# Designing a minibinder against a Pseudomonas DUF7716 domain-containing protein

Target, a DUF7716 domain-containing protein from Pseudomonas (possibly one domain of it): MHYQQHLAFGDLIERLRQQEKTLQFCVYGAPQDTPLTLQTPCVIEAFSQITDDDEEIYPPYVIQNGLEFWFSDELLEDVVMSALHHKPTVSNTELLAAIEYYAERDCFMSFD

Starting minibinder: QRPVLSAETRKKIRVAAAKMRQLDDEGDDDGIEAFLDSVAEKDPELLDLLFERYRQTPAVARKRKFLRILRKVKARQ

This is the structural model for those sequences.
């Protein structure tokens, strides 16, 4: 993976399953009116810089392309690895649901 | 089961976590503690949310450091 890479969200999930990470990153995407799907395009880019006033300065590529923040790498890694630990057969659709669950509540979704 | 957090609360957690990572990347552990002391004073609910985040995650070195500093700051409340 590299900064400014565009890929389908499901392809990102597959790379996370394989622990294919060589940099720190965030996931960004175009503003969405509908729920994310595995086919929804996303963009890998660096973290925002945080000012002394705790304001975010997004990378220029994010601003120039009208993208918004979706997820940090740590959120995605923690959710994917936790889900795989509890349910090794977890699907990418289930992982997407688990990622959204965590992003909304800051706690892990249960797999029964 | 924790309820859905407001968009404002989710942003606060994200920004605070990003600040801590930025300071850690700079090697500024004292800055992390000072930042978290400021959070404890201005927004103790956010401090509790950060504590819960790092308590539930896998124990990698960076997250263990953040949890240790969070425990120290919470003990001073």
């Amino acid at each position: 993976m590299h900064y400014q890479q565009h890929l389908a969200f499901g392809d990102l999930i597959e790379r996370l399953r394989q622990q294919e990470k060589t940099l720190q990153f965030c996931v960004y995407g175009a503003p969405q009116d509908t729920p994310l799907t595995l086919q929804t395009p996303c963009v890998i880019e660096a973290f925002s810089q945080i000012t002394d006033d705790d304001e975010e300065i997004y990378p220029p590529y994010v601003i120039q392309n009208g993208l918004e923040f979706w997820f940090s790498d740590e959120l995605l890694e923690d959710v994917v690895m936790s889900a795989l630990h509890h349910k090794p057969t977890v699907s990418n659709t289930e992982l997407l649901a688990a990622i959204e669950y965590y992003a909304e509540r800051d706690c892990f979704m249960s797999f029964d | 089961q924790r309820p859905v957090l407001s968009a404002e609360t989710r942003k606060k957690i994200r920004v605070a976590a990003a600040k801590m990572r930025q300071l850690d990347d700079e090697g500024d552990d004292d800055g992390i503690e000072a930042f978290l002391d400021s959070v404890a004073e201005k927004d103790p609910e956010l401090l509790d949310l950060l504590f819960e985040r790092y308590r539930q995650t896998p124990a990698v070195a960076r997250k263990r450091k953040f949890l240790r500093i969070l425990r120290k700051v919470k003990a001073r409340q």

Every structure described here, and every gain, loss or tie, was estimated by computation rather than measured.

## Helix 1 and the N-terminal loop

The first design, V4->L + R21->V, scored far below the starting sequence. In the binder's helix 1, R21 had formed salt bridges with target D73 and E74, hydrogen-bonded to Q24 and rested against F47. Valine has neither the reach nor the charge for that role, which may explain the drop, but the variant could not be placed reliably on the target.

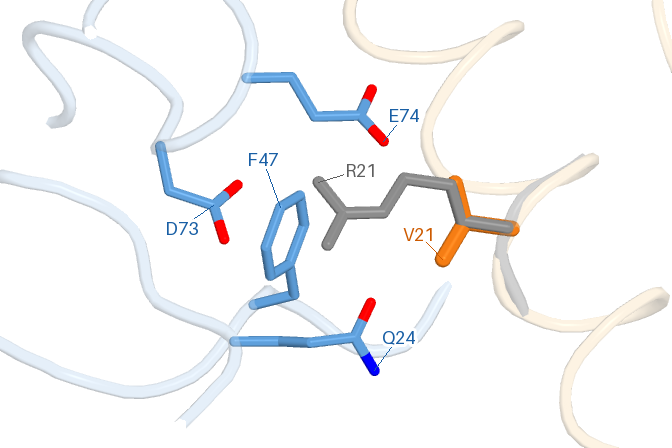
R21->V overlaid on the starting pose, with the old side chain gray, the new one orange and target Q24, F47, D73 and E74 blue. The close-ups each come from a single predicted structure, whose polar contacts are dashed; the text follows the consensus of the predictions, so the two can differ.

V4->I + V15->I scored above the start and became the parent sequence, the base for further changes. In the binder's N-terminal loop, I4 still lay against target E104 and R105. On helix 1, I15 kept target I50 and E56 and also reached D54. Slightly larger branched side chains may have fitted these surfaces more closely, though neither change was tested alone.

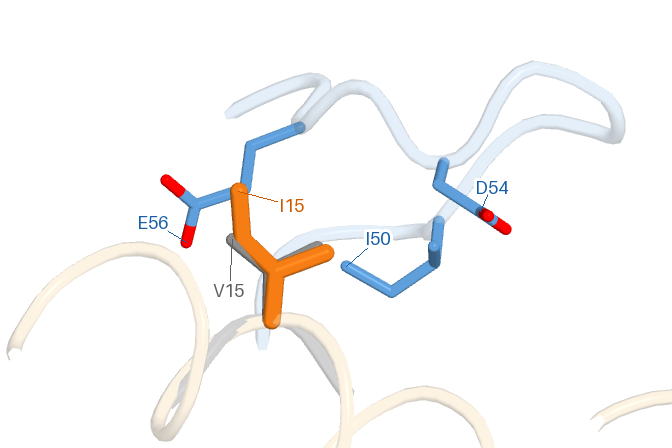
V15->I beside target I50, D54 and E56.

With I4->Q + I13->H, the design scored far below the parent sequence. Binder Q4 kept target E104 but lost R105, and H13 only grazed target D106, where isoleucine had packed. Binder R2 also lost its hydrogen bond to the target's R105 backbone. The more polar replacements probably covered this patch less well.

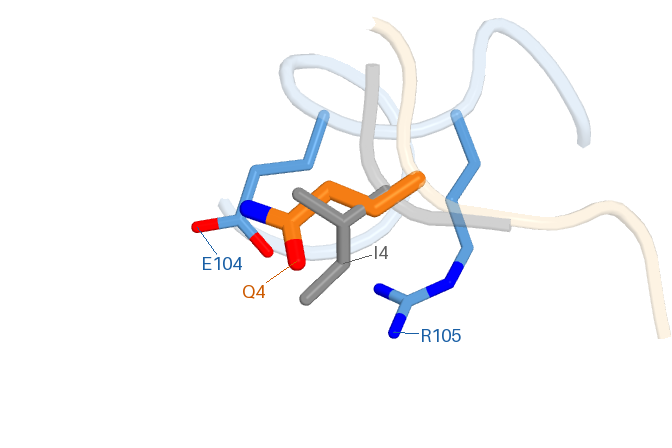
I4->Q beside target E104 and R105.

R2->D + R10->V + K19->L + R21->T also scored far below the parent sequence, and gave no dependable model of the complex. Every change removed a positive charge facing an acidic target, and binder D2 put a negative charge where arginine had paired with target D106. Poorer charge matching is a plausible cause.

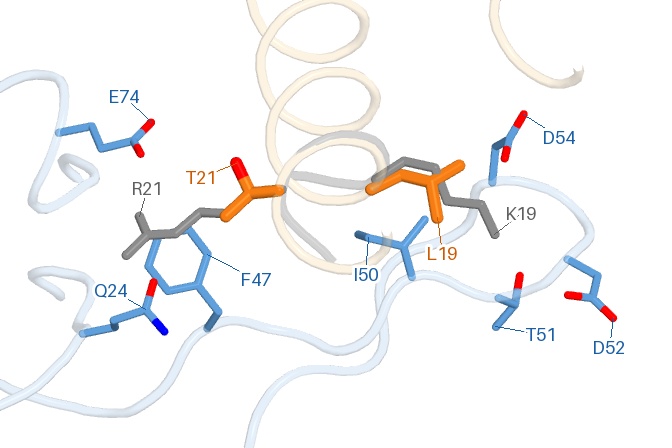
R21->T and K19->L overlaid on the parent's pose, with target Q24, F47, I50, T51 and E74.

The pair I4->Y + R62->N scored far below the parent sequence. Binder Y4 kept its packing and added a hydrogen bond to target R105, while binder R2 lost its bond to that residue's backbone. In helix 4, the short, neutral N62 gave up the salt bridge to target E74. These losses may have outweighed the new bond.

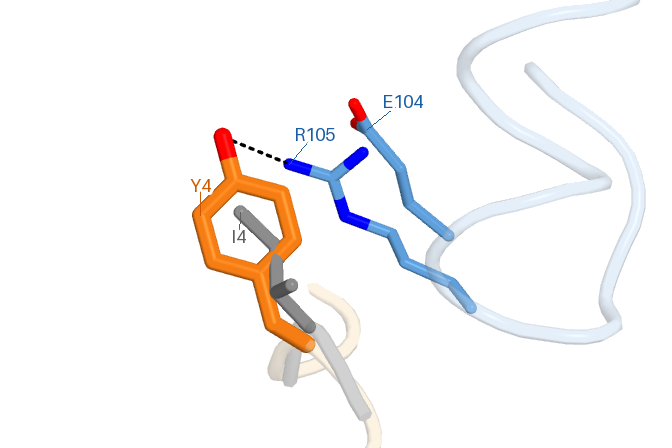
I4->Y with target E104 and R105.

Combining I4->Y + I13->H likewise left the score far below that of the parent sequence. Tyrosine again bonded to target R105, but histidine hardly reached target D106, and binder R53 lost its salt bridge there. Both H13 designs thus loosened contact with D106, suggesting that isoleucine suited the site better.

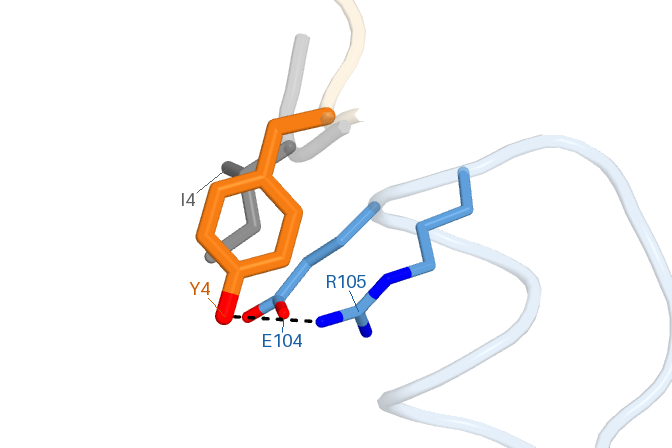
I4->Y near target E104 and R105.

## Charged and polar contacts along the helices

I15->Y + R21->M + Q22->M + R62->K scored far below the parent sequence, with no trustworthy placement. Methionine could not be expected to replace binder R21's salt bridges or Q22's hydrogen bond to the backbone of target I50. Those losses are reasonable suspects, although the other changes may have contributed.

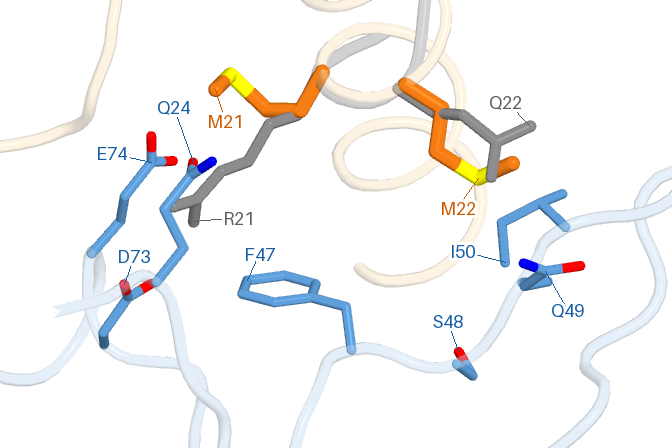
R21->M and Q22->M overlaid on the parent's pose, with target Q24, F47, I50, D73 and E74.

The design I4->L + K19->T + R21->V + K63->R came in far below the parent sequence, and its position on the target was uncertain. Binder K19 had lain along target I50 and bonded to the T51 backbone, a long reach for threonine. Position 63 stayed positive, but the removal of R21 again accompanied a steep fall.

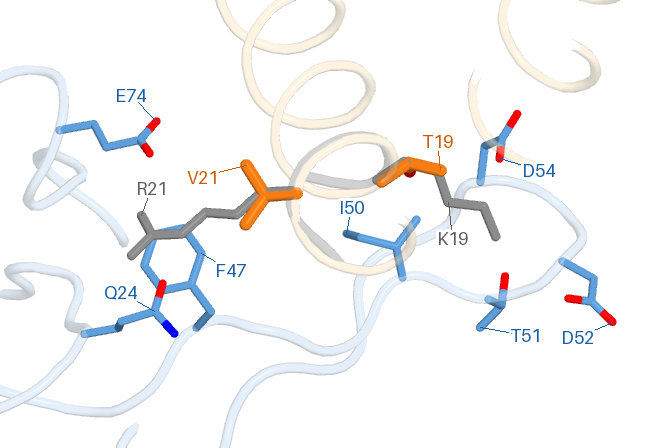
R21->V and K19->T overlaid on the parent's pose, with target Q24, F47, I50, T51 and E74.

R14->H + R53->E scored far below the parent sequence and yielded no reliable complex. Binder R14 had paired with target E56, and R53, in helix 3, with target D106. Histidine is shorter and mostly neutral, while glutamate at position 53 would probably repel D106.

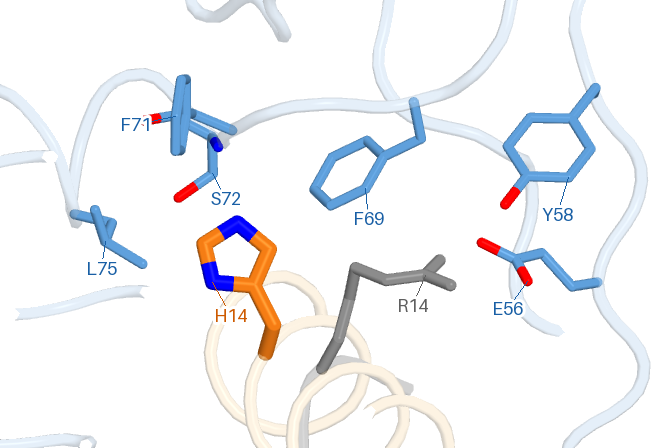
R14->H among target E56, Y58 and F69.

## The binder's loops

For L5->K + D25->E, the score fell far below that of the parent sequence. Binder K5 kept the backbone hydrogen bond to target E104 and added contacts with R105 and D106, and binder E25 bonded to target Q24. However, binder R2 lost its side-chain bonds to R105 and D106, so the new lysine may have competed with it for the same site.

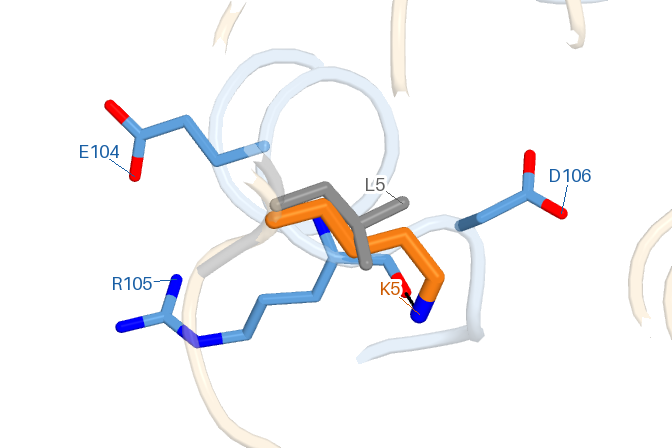
L5->K beside target E104, R105 and D106.

R2->P + I15->V scored about level with the parent sequence, which was retained. Binder P2 lacked the salt bridge to target D106, but bonded to R105 through its own backbone and leaned on C107. Binder V15 touched the same target residues as isoleucine had. Neither R2 nor I15 therefore appeared essential.

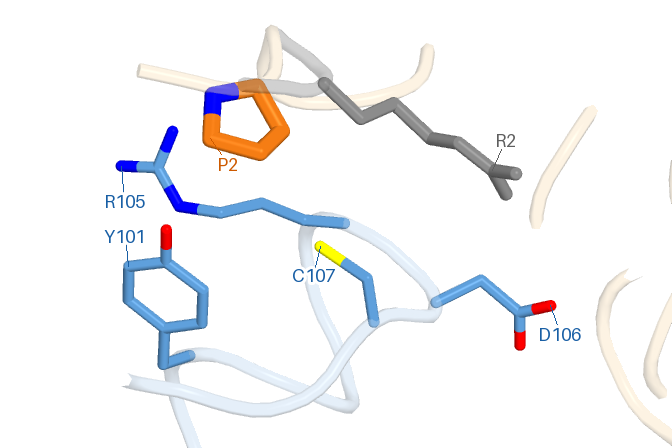
R2->P with target Y101, R105, D106 and C107.

T57->S + A59->N scored above the parent sequence and replaced it. In the loop between helices 3 and 4, binder S57 traded packing against target F108 for a hydrogen bond to D78, while N59 only brushed target D78 and M81. Nearby, binder Q56 gained a bond to target Y102, and binder P58 met target M81. A better-seated loop may have outweighed losses elsewhere, including binder R2's salt bridge.

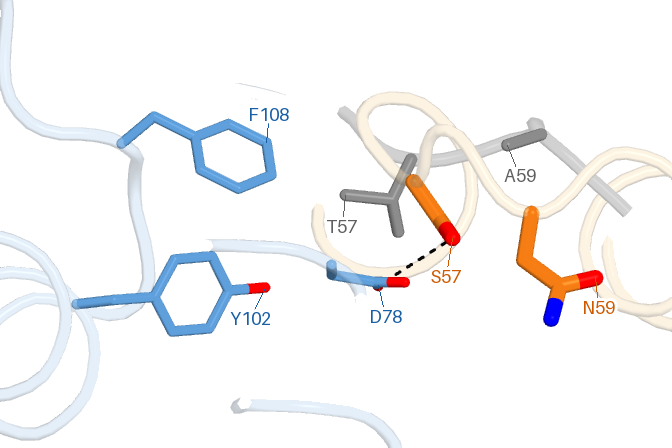
T57->S and A59->N with target D78, Y102 and F108.

## Around target I50, E56 and D106

R14->D + R53->E scored far below the new parent sequence, and no convincing arrangement was predicted. Both changes reversed a binder charge, setting acids where arginines had paired with target E56 and D106. Repulsion at either site could have contributed.

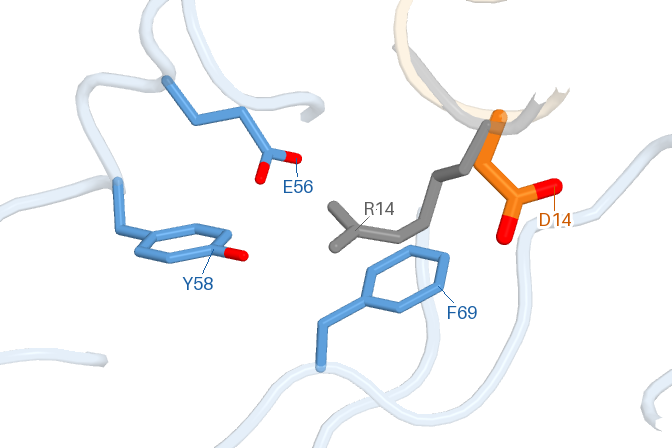
R14->D overlaid on the parent's pose, with target E56, Y58 and F69.

The changes K19->L + Q22->R put the design far below the parent sequence. Binder K19 had packed against target I50, and Q22 had hydrogen-bonded to its backbone. Leucine can pack and arginine can donate hydrogen bonds, so without a dependable structure the contacts left this result unexplained.

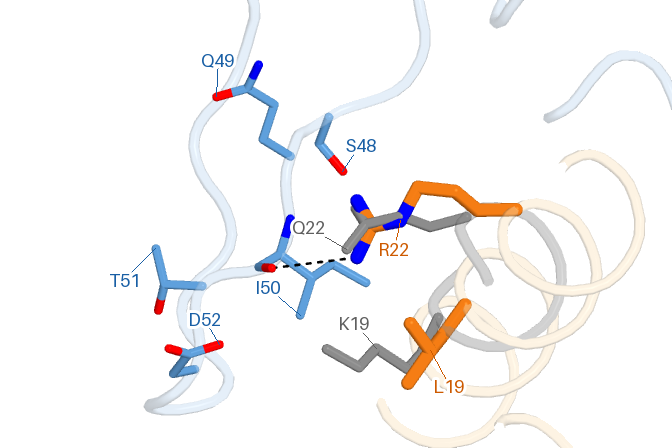
K19->L and Q22->R along target S48, Q49, I50, T51 and D52.

L5->Y + R62->H scored far below the parent sequence. Binder Y5 preserved the backbone bond to target E104, but H62 lost the salt bridge to target E74 and scarcely touched it. Binder I13 and R14 also lost contacts with target D106 and Y58, respectively. As with N62, the result suggested that E74 favored a long, positive partner.

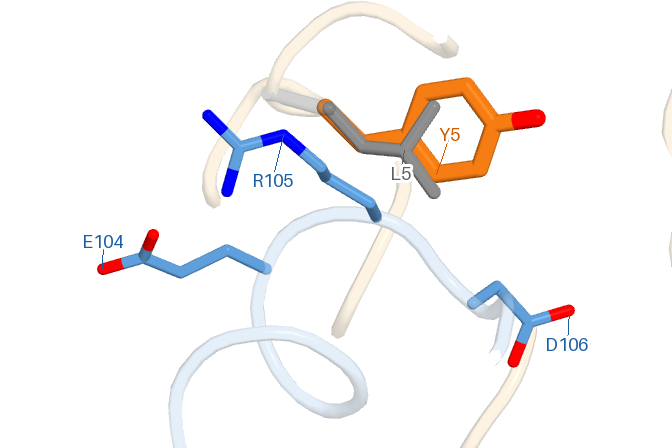
L5->Y beside target E104, R105 and D106.

With P3->V + R53->Y, the score dropped far below that of the parent sequence, and the binder had no well-defined placement. Its P3 had made little target contact, whereas R53 had paired with target D106. Losing that charge may have been costly even without reversing it, although removing proline could also have loosened the loop.

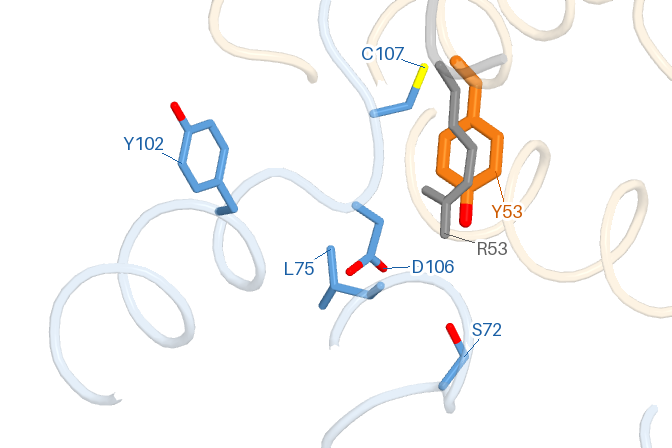
R53->Y among target S72, L75, Y102, D106 and C107.

## Around target F47, F69 and Y102

I4->W + A18->M + R21->N + Q56->F scored far below the parent sequence and could not be positioned with confidence. Phenylalanine lacks the amide with which binder Q56 had bonded to target Y102 and the D106 backbone. Methionine may have crowded target I50, and R21 was again missing, so no single cause could be assigned.

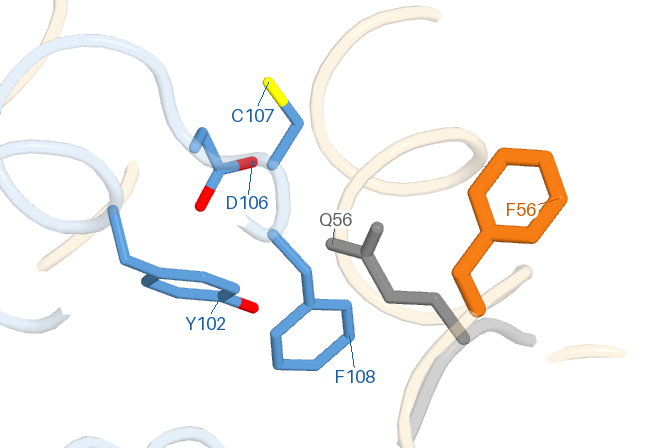
Q56->F with target Y102, D106, C107 and F108.

R14->D + A18->Q scored below the parent sequence. Binder D14 lost the bonds to target E56 and Y58 but lay against F69 and S72, while Q18 exchanged target I50 for Q24 and F47. The fall was smaller than when D14 came with E53, which pointed to position 53 as a source of that earlier loss.

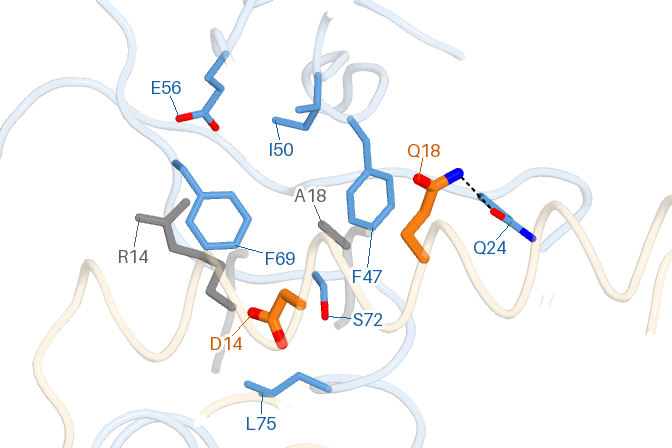
R14->D and A18->Q with target Q24, F47, I50, E56, F69 and S72.

R14->I + D25->N + F35->R + P58->Q scored above the parent sequence, and all its changes were kept. Binder I14 retained only the packing against target F69, while binder K11 took over the salt bridge to target E56, perhaps making arginine dispensable. N25 bonded to target Q24, and R35, in helix 2, paired with target D54. Binder K19 gained a salt bridge to target D52. Binder Q58 reached target S82 and bonded through its backbone to D78, as S57's bond there disappeared. Better charge matching may have helped, but no change was isolated.

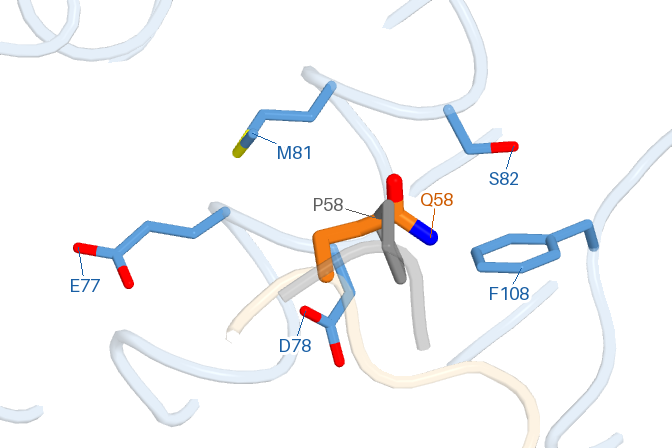
P58->Q beside target E77, D78, M81, S82 and F108.

## The whole interface

The best design carried V4->I + R14->I + V15->I + D25->N + F35->R + T57->S + P58->Q + A59->N. It scored far above the start, and its interface was predicted with confidence.

Final sequence: QRPILSAETRKKIIIAAAKMRQLDNEGDDDGIEARLDSVAEKDPELLDLLFERYRQSQNVARKRKFLRILRKVKARQ

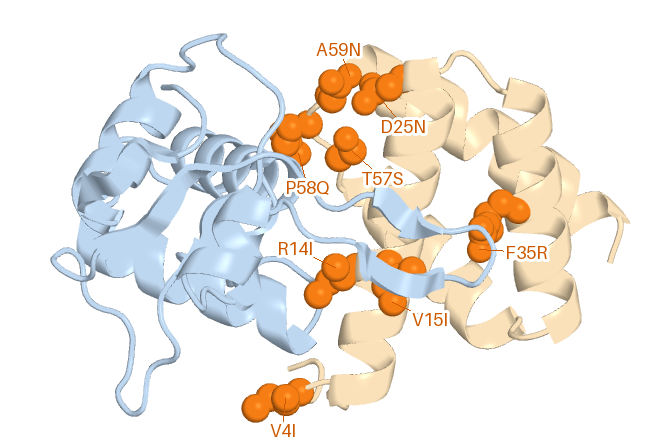
The final complex, with the target pale blue, the binder pale orange and side chains that differ from the start as orange spheres.

The predictions favored long, positive binder side chains facing the target's acids: R21 at D73 and E74, R53 at D106 and R62 at E74, joined in the best design by K11 at E56, K19 at D52 and R35 at D54. They also favored aliphatic packing, with binder I4, L5 and I13 along target E104 to D106, I14 on F69, and I15 and A18 on I50. Binder amides at positions 22, 25 and 56 supplied hydrogen bonds, and Q58 lay along the target helix bearing D78.

The changes to avoid, by these predictions, were replacements of binder R21, R53 or R62, all of which appeared only in designs that scored far below their parent. Replacing K19 or Q22, or introducing polar or aromatic residues at positions 4 and 5, histidine at 13 or aspartate at 14, also accompanied lower scores. Because every design combined changes, each of these preferences remains an inference about predicted binding.